Researcher: The target is a bacterial EthD domain-containing protein: MIYMVEMNLIDRDKRKEWDNWYDEHTKMLLTFPGFHATQRFECIDNAKAPFVALHHVDGPEFFNSFAYKNNAGPAGTGEWRNKMDNWSRNLFEGIETTPNISLEEHLIVIEQGCKLPVIENFEIVWLESVGLDKDVERRGFASSKSKAIIEQIRQLSNVRVLKPLNKRRTETDLRFSH

The starting minibinder is: MSEAEMEEERQLAEAMEEKMRRLLREAREEGDPERAPAILEAFYRVFPGFERPYMRAYLRRVFDEVLRRR

A model of the two together, with the target as the first chain:
């Protein structure tokens, strides 16, 4: 299952500090049962929510618990919660793990109702939102290494093309930068 | 905190310990000398939220127990 978090950083002068905090925060999430992998992304173009984190999670049950809400949910963002806006969280079912997006690839997030042309060698996985904010019904997820596909897709409305900010990190890679 | 909420916190702590033990066993089998200390540090950083010096000492005992092999 995909746990998708998206937001904007209000004060871009704090970008480096925010990235350092977020790196530690995602590693903290990987200590919880049912969190298995994380990867962060940033839109290459302007967007309302240009930052995305994708998490591989087991299911929705943990997110409804007092233990999650007390230890890891919005309360776990601490002082940074008020420095982010356009914040949204969705659970998407229909895929076992989050995609592993290489540093040479782009993640492509496609909103429902997007008018897509026919594009060869471009596969979209459409997933339903089943939990948390549920401010969308469905999203399309794709990736590409192709500059031509990326240039074509980024011209469309209702898409986000995102570069990875790090390699996908799994629960077996709990190393902290000091 | 209600009785149900206390039970959820206990269940979370048990599940996190189980995860820590599994990761430490895997690190021991791989023979990477830096991985086991990094796992302990990761769980220390989460458990400041439980606000108990006893919990840190407990996690250290779990670390020592798994790495000694019995």
């Amino acid at each position: 299952m995909i746990y998708m978090v998206e937001m904007n950083l209000i004060d871009r002068d704090k970008r480096k500090e925010w990235d350092n905090w977020y790196d530690e925060h995602t590693k903290m999430l990987l200590t919880f049962p049912g969190f298995h992998a994380t990867q962060r992304f940033e839109c290459i173009d302007n967007a309302k929510a240009p930052f995305v984190a994708l998490h591989h999670v087991d299911g929705p049950e943990f997110f409804n618990s007092f233990a999650y809400k007390n230890n890891a949910g919005p309360a776990g963002t601490g002082e940074w919660r008020n420095k982010m806006d356009n914040w949204s969280r969705n659970l998407f079912e229909g895929i076992e793990t989050t995609p592993n997006i290489s540093l040479e690839e782009h993640l492509i997030v496609i909103e429902q109702g997007c008018k897509l042309p026919v594009i060869e060698n471009f596969e979209i996985v459409w997933l339903e939102s089943v939990g948390l904010d549920k401010d969308v019904e469905r999203r399309g997820f794709a990736s590409s290494k192709s500059k031509a596909i990326i240039e074509q897709i980024r011209q469309l409305s209702n898409v986000r093309v995102l570069k990875p900010l790090n390699k996908r990190r799994t629960e077996t890679d709990l190393r902290f930068s000091h | 905190m209600s009785e149900a909420e206390m039970e959820e916190e206990r269940q979370l702590a048990e599940a996190m310990e189980e995860k820590m033990r599994r990761l430490l066993r895997e690190a021991r089998e791989e023979g990477d000398p830096e991985r086991a200390p990094a796992i302990l540090e990761a769980f220390y950083r989460v458990f400041p939220g439980f606000e108990r010096p006893y919990m840190r000492a407990y996690l250290r005992r779990v670390f020592d127990e798994v790495l000694r092999r019995r």

Modeller: All structures and outcomes here come from prediction, with nothing measured in a lab.

Researcher: How does the binder fare with R35M and A42G?

Modeller: Arg35 hydrogen-bonds to the backbone of target Thr172, and Ala42 rests against target Leu174 and Phe176. The mutant ranks far worse, with no reliable placement on the target. Methionine cannot keep that bond and glycine may loosen helix 2, so either could be responsible.

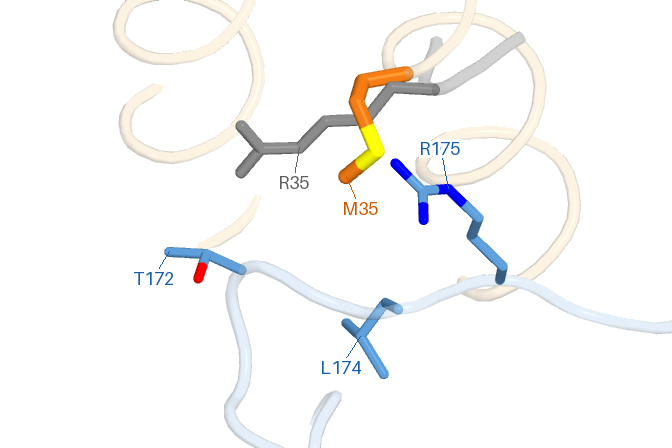
R35M near target Thr172, Leu174 and Arg175, with the old side chain gray, the new one orange and target residues blue. Only one of the repeated predictions is pictured each time, with dashes for its possible hydrogen bonds; some don't hold up in repeat predictions, and the text doesn't count them.

Researcher: What about F43Y and M55Q?

Modeller: Phe43 in helix 2 lies against target Thr31, while loop residue Met55 has no lasting contact. The calculation favors this pair, which becomes the baseline. Tyr43 keeps the packing and adds a hydrogen bond to Thr31's backbone. Its hydroxyl probably explains the gain, since Gln55 stays off the interface, but neither mutation is tested alone.

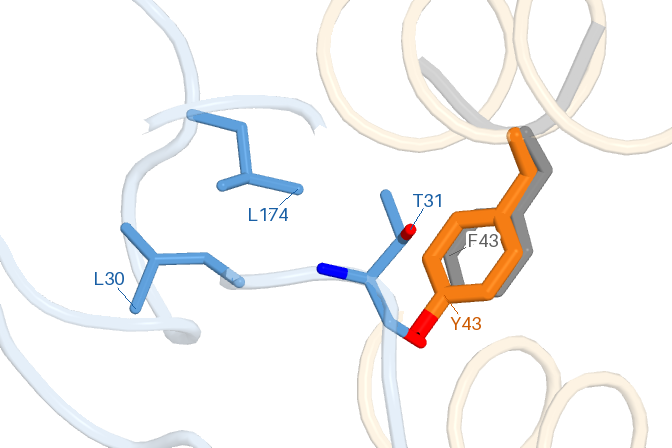
F43Y beside target Leu30, Thr31 and Leu174.

Researcher: And L23H, R35Y and G49E?

Modeller: Leu23 in helix 1 touches target Glu171 and Thr172, Arg35 bonds to Thr172 near the like-charged target Arg175, and Gly49 has no steady partner. This mutant is far inferior by the score and cannot be placed with confidence. The new rings may fit that target loop poorly.

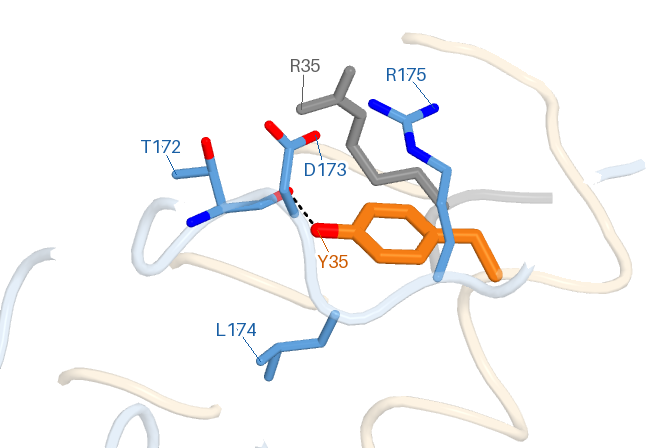
R35Y with target Thr172, Asp173, Leu174 and Arg175.

Researcher: What do M1I, K19Y and E26D do?

Modeller: Met1 touches target Phe66, and Glu26 grazes target Thr172. Lys19 in helix 1 hydrogen-bonds to the target backbone at Leu30, Phe32 and Phe35 and forms a salt bridge with Glu171. The modelled interaction gets much weaker, leaving no dependable pose. A likely cause is that tyrosine cannot replace an ammonium group serving several acceptors at once.

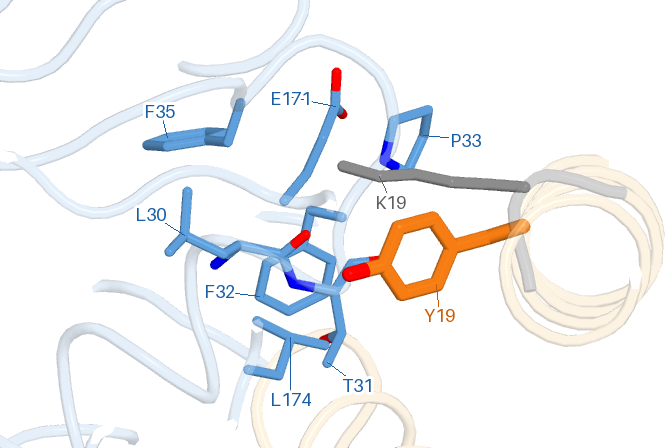
K19Y overlaid on the earlier pose, near target Leu30, Phe32, Phe35 and Glu171.

Researcher: How about E9R, K19R and R35Q?

Modeller: Glu9 in helix 1 meets target Phe66 and Ala67 and hydrogen-bonds to Asn70 and Asn71, while Lys19 and Arg35 hold the loops just described. The combination is strongly disfavored. Arg19 keeps the backbone bonds and adds others to target Pro33 and His36, but loses the salt bridge. Gln35 bonds to target Arg175. Arg9 loses the asparagines, and binder Met1 and Glu5 leave Phe66. Those losses seem to outweigh the gains.

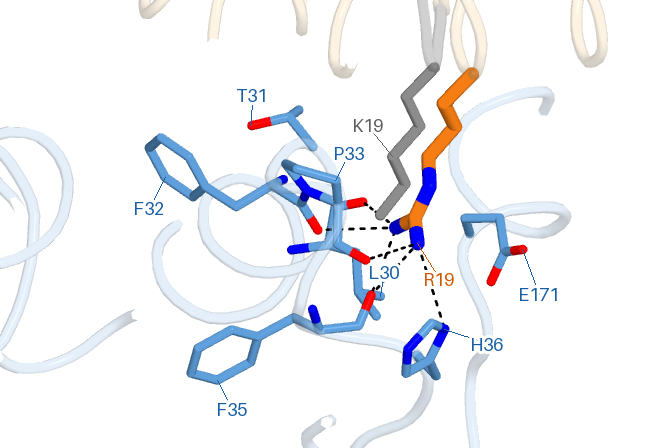
K19R among target Leu30, Phe32, Pro33, Phe35, His36 and Glu171.

Researcher: What happens with Y43H and G49E?

Modeller: Tyr43 packs and bonds at target Thr31, whereas Gly49 makes no regular contact. The result ranks far worse, and its position is uncertain. Histidine may be too short for the bond, though Glu49 could also contribute.

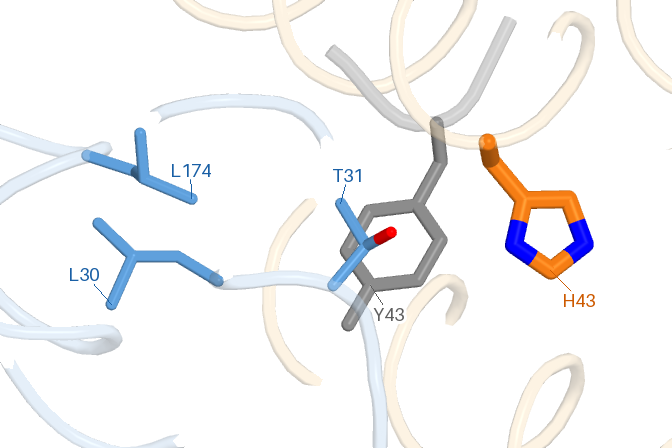
Y43H next to target Leu30, Thr31 and Leu174.

Researcher: And K19G with L23M?

Modeller: Both original residues touch target Glu171, with Lys19 also gripping the backbone around Phe32. The calculation heavily disfavors the mutant and finds no convincing arrangement. Removing the lysine side chain is plausibly more disruptive than exchanging leucine for methionine.

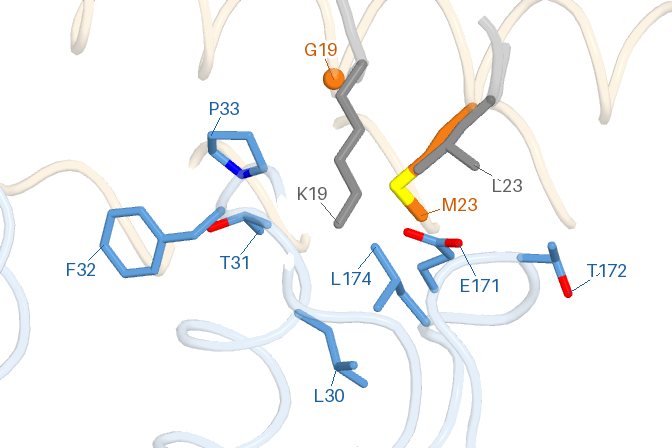
K19G and L23M overlaid on the earlier pose, near target Leu30, Phe32, Glu171 and Thr172.

Researcher: What about L23K and F50W?

Modeller: Leu23 sits against target Glu171 and Thr172, and Phe50 in helix 2 against target Asn71. By the score this is far inferior, with no trustworthy pose. Lysine might be expected to pair with Glu171, but lost leucine packing or tryptophan's bulk may cost more.

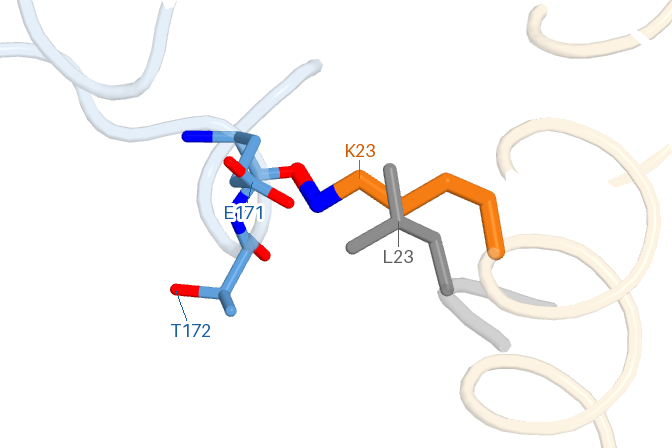
L23K beside target Glu171 and Thr172.

Researcher: How do L12T and Y43H fare?

Modeller: Leu12 in helix 1 nestles among target Phe32, Pro33, Phe62 and Ala67, and Tyr43 bonds to target Thr31. The modelled interaction weakens greatly, and the placement becomes unreliable. Small, polar threonine probably suits that hydrophobic patch poorly, but Y43H also appears in an earlier steep loss.

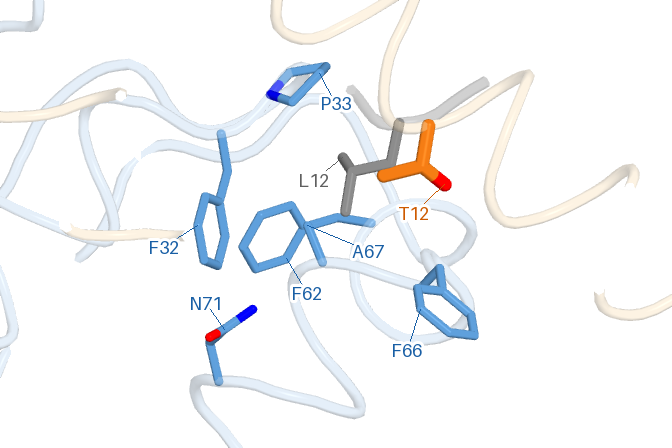
L12T among target Phe32, Pro33, Phe62 and Ala67.

Researcher: And E5R with E9D?

Modeller: Both helix 1 glutamates lean on target Phe66, and Glu9 also bonds to target Asn70 and Asn71. This ranks worse. Arg5 only brushes Phe66 and Asn70, Asp9 has no stable contact, and binder Met1 leaves Phe66. Aspartate keeps the charge but apparently lacks the reach.

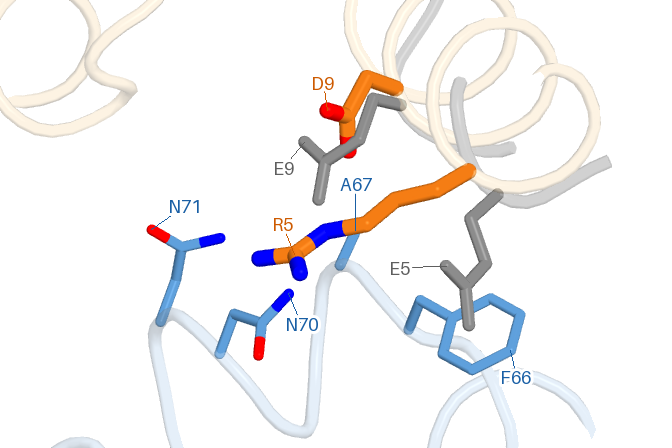
E9D and E5R near target Phe66, Ala67, Asn70 and Asn71.

Researcher: What do P48K and P53K do?

Modeller: Neither helix 2 proline consistently touches the target. The mutant is superior by the score and becomes the baseline. The lysines make no steady contact either, so contacts do not explain it. Proline lacks a backbone amide hydrogen, and replacing it may stabilize the helix.

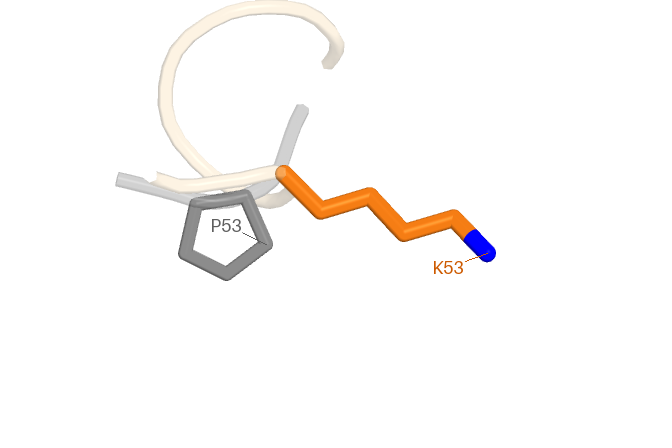
P53K, with no target residue close enough to draw.

Researcher: How about E7A, E9M and R21I?

Modeller: Of these helix 1 residues, only Glu9 engages the target, at Phe66, Asn70 and Asn71. The modelled interaction gets stronger, and all three mutations join the baseline. Met9 lies against target Phe66 and Ala67, and binder Tyr54 now bonds to Asn71, although Leu12 loses target Phe62 and Arg22 its salt bridge to target Glu171. A long, uncharged side chain may suit position 9, but its share is not isolated.

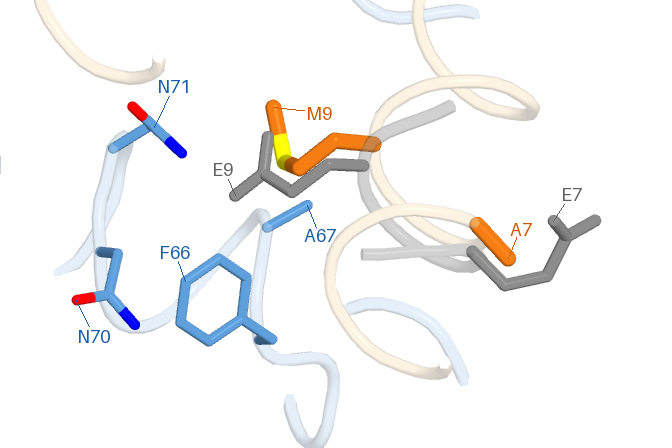
E9M and E7A with target Phe66, Ala67, Asn70 and Asn71.

Researcher: What happens with M1R, R22E and K53Q?

Modeller: Met1 rests on target Phe66, Arg22 skims target Glu171, and in this baseline Lys53 hydrogen-bonds to the backbone of target Asn70. The mutant ranks far worse and has no credible pose. Glu22 may repel Glu171, while the other mutations could disturb the contacts around Phe66 and Asn70.

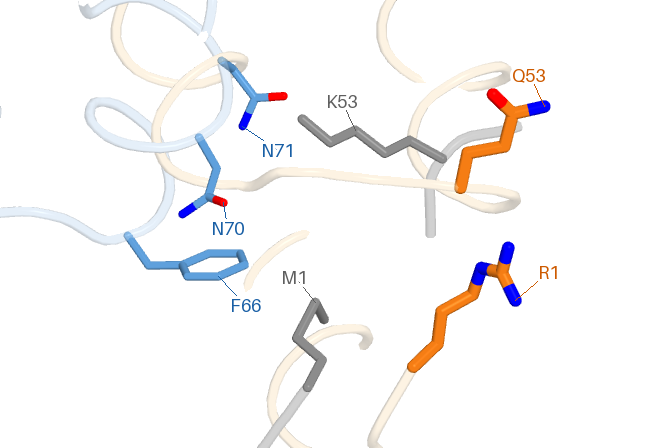
K53Q and M1R overlaid on the earlier pose, near target Phe66, Asn70 and Asn71.

Researcher: And E26R with L59T?

Modeller: Glu26 just reaches target Thr172, and Leu59 in helix 3 is off the interface. The ranking is essentially unchanged, so the baseline stays. Arg26 settles against Thr172 and Leu12 regains target Phe62, but Tyr54 loses its bond to target Asn71. These shifts may cancel.

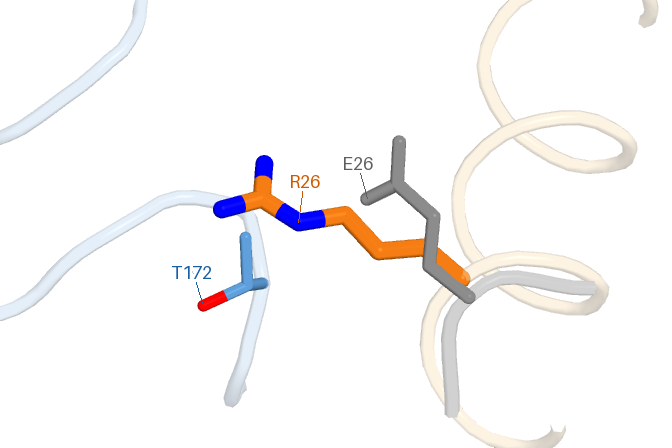
E26R beside target Thr172.

Researcher: What about R45F and F50Y?

Modeller: In helix 2, Arg45 forms a salt bridge with target Glu24, and Phe50 touches target Phe32 and Asn71. The calculation disfavors the pair. Tyr50 keeps those contacts while Phe45 finds no steady partner, so the lost salt bridge is the likelier cause, despite new packing elsewhere on target Leu174 and Arg175.

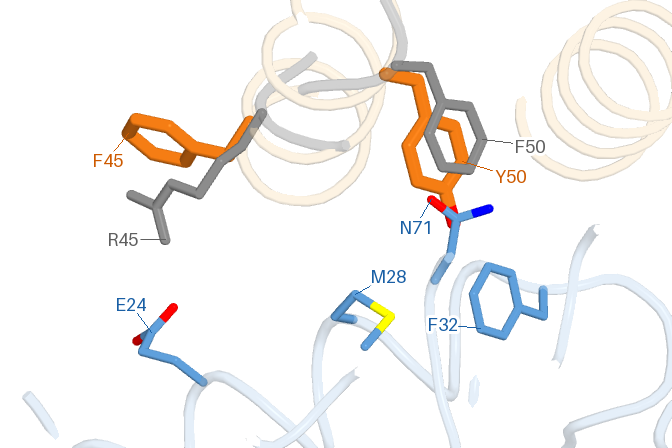
F50Y and R45F near target Glu24, Met28, Phe32 and Asn71.

Researcher: Which design is best overall?

Modeller: The one carrying F43Y, M55Q, P48K, P53K, E7A, E9M and R21I ranks far better than the start and has a confidently predicted interface: MSEAEMAEMRQLAEAMEEKMIRLLREAREEGDPERAPAILEAYYRVFKGFERKYQRAYLRRVFDEVLRRR

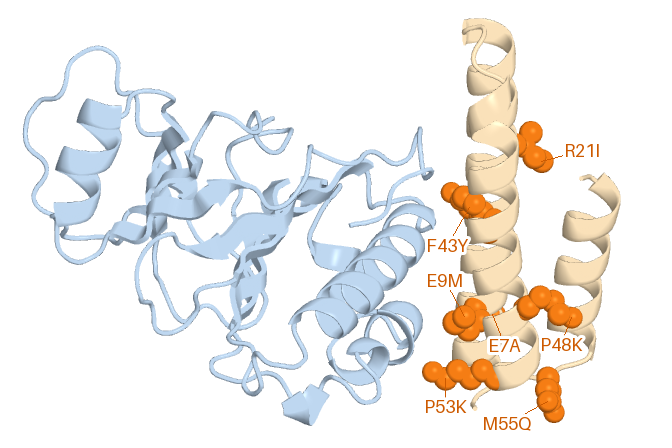
The final complex, with the target pale blue, the binder pale orange and side chains changed from the start as orange spheres.

Researcher: What does this target want from a binder?

Modeller: The predictions favor lysine at 19, meeting the target backbone around Phe32 and the charge of Glu171, and tyrosine at 43, bonding to target Thr31. They favor hydrophobic Met1, Met9 and Leu12 across target Phe66, Ala67, Phe32 and Pro33, with Leu23 against target Glu171 and Thr172. In helix 2, they prefer Arg45 opposite target Glu24 and lysines over prolines at 48 and 53, with Phe50, Lys53 and Tyr54 lining target Asn70 and Asn71.

They argue against replacing binder Lys19, Leu23 or Arg35, though Arg35's final contacts do not explain why it should stay. Short polar residues at 9 or 12, histidine at 43 and an acid at 22 also appear only in disfavored mutants. Because the mutations always come in groups, each single-position preference remains an inference.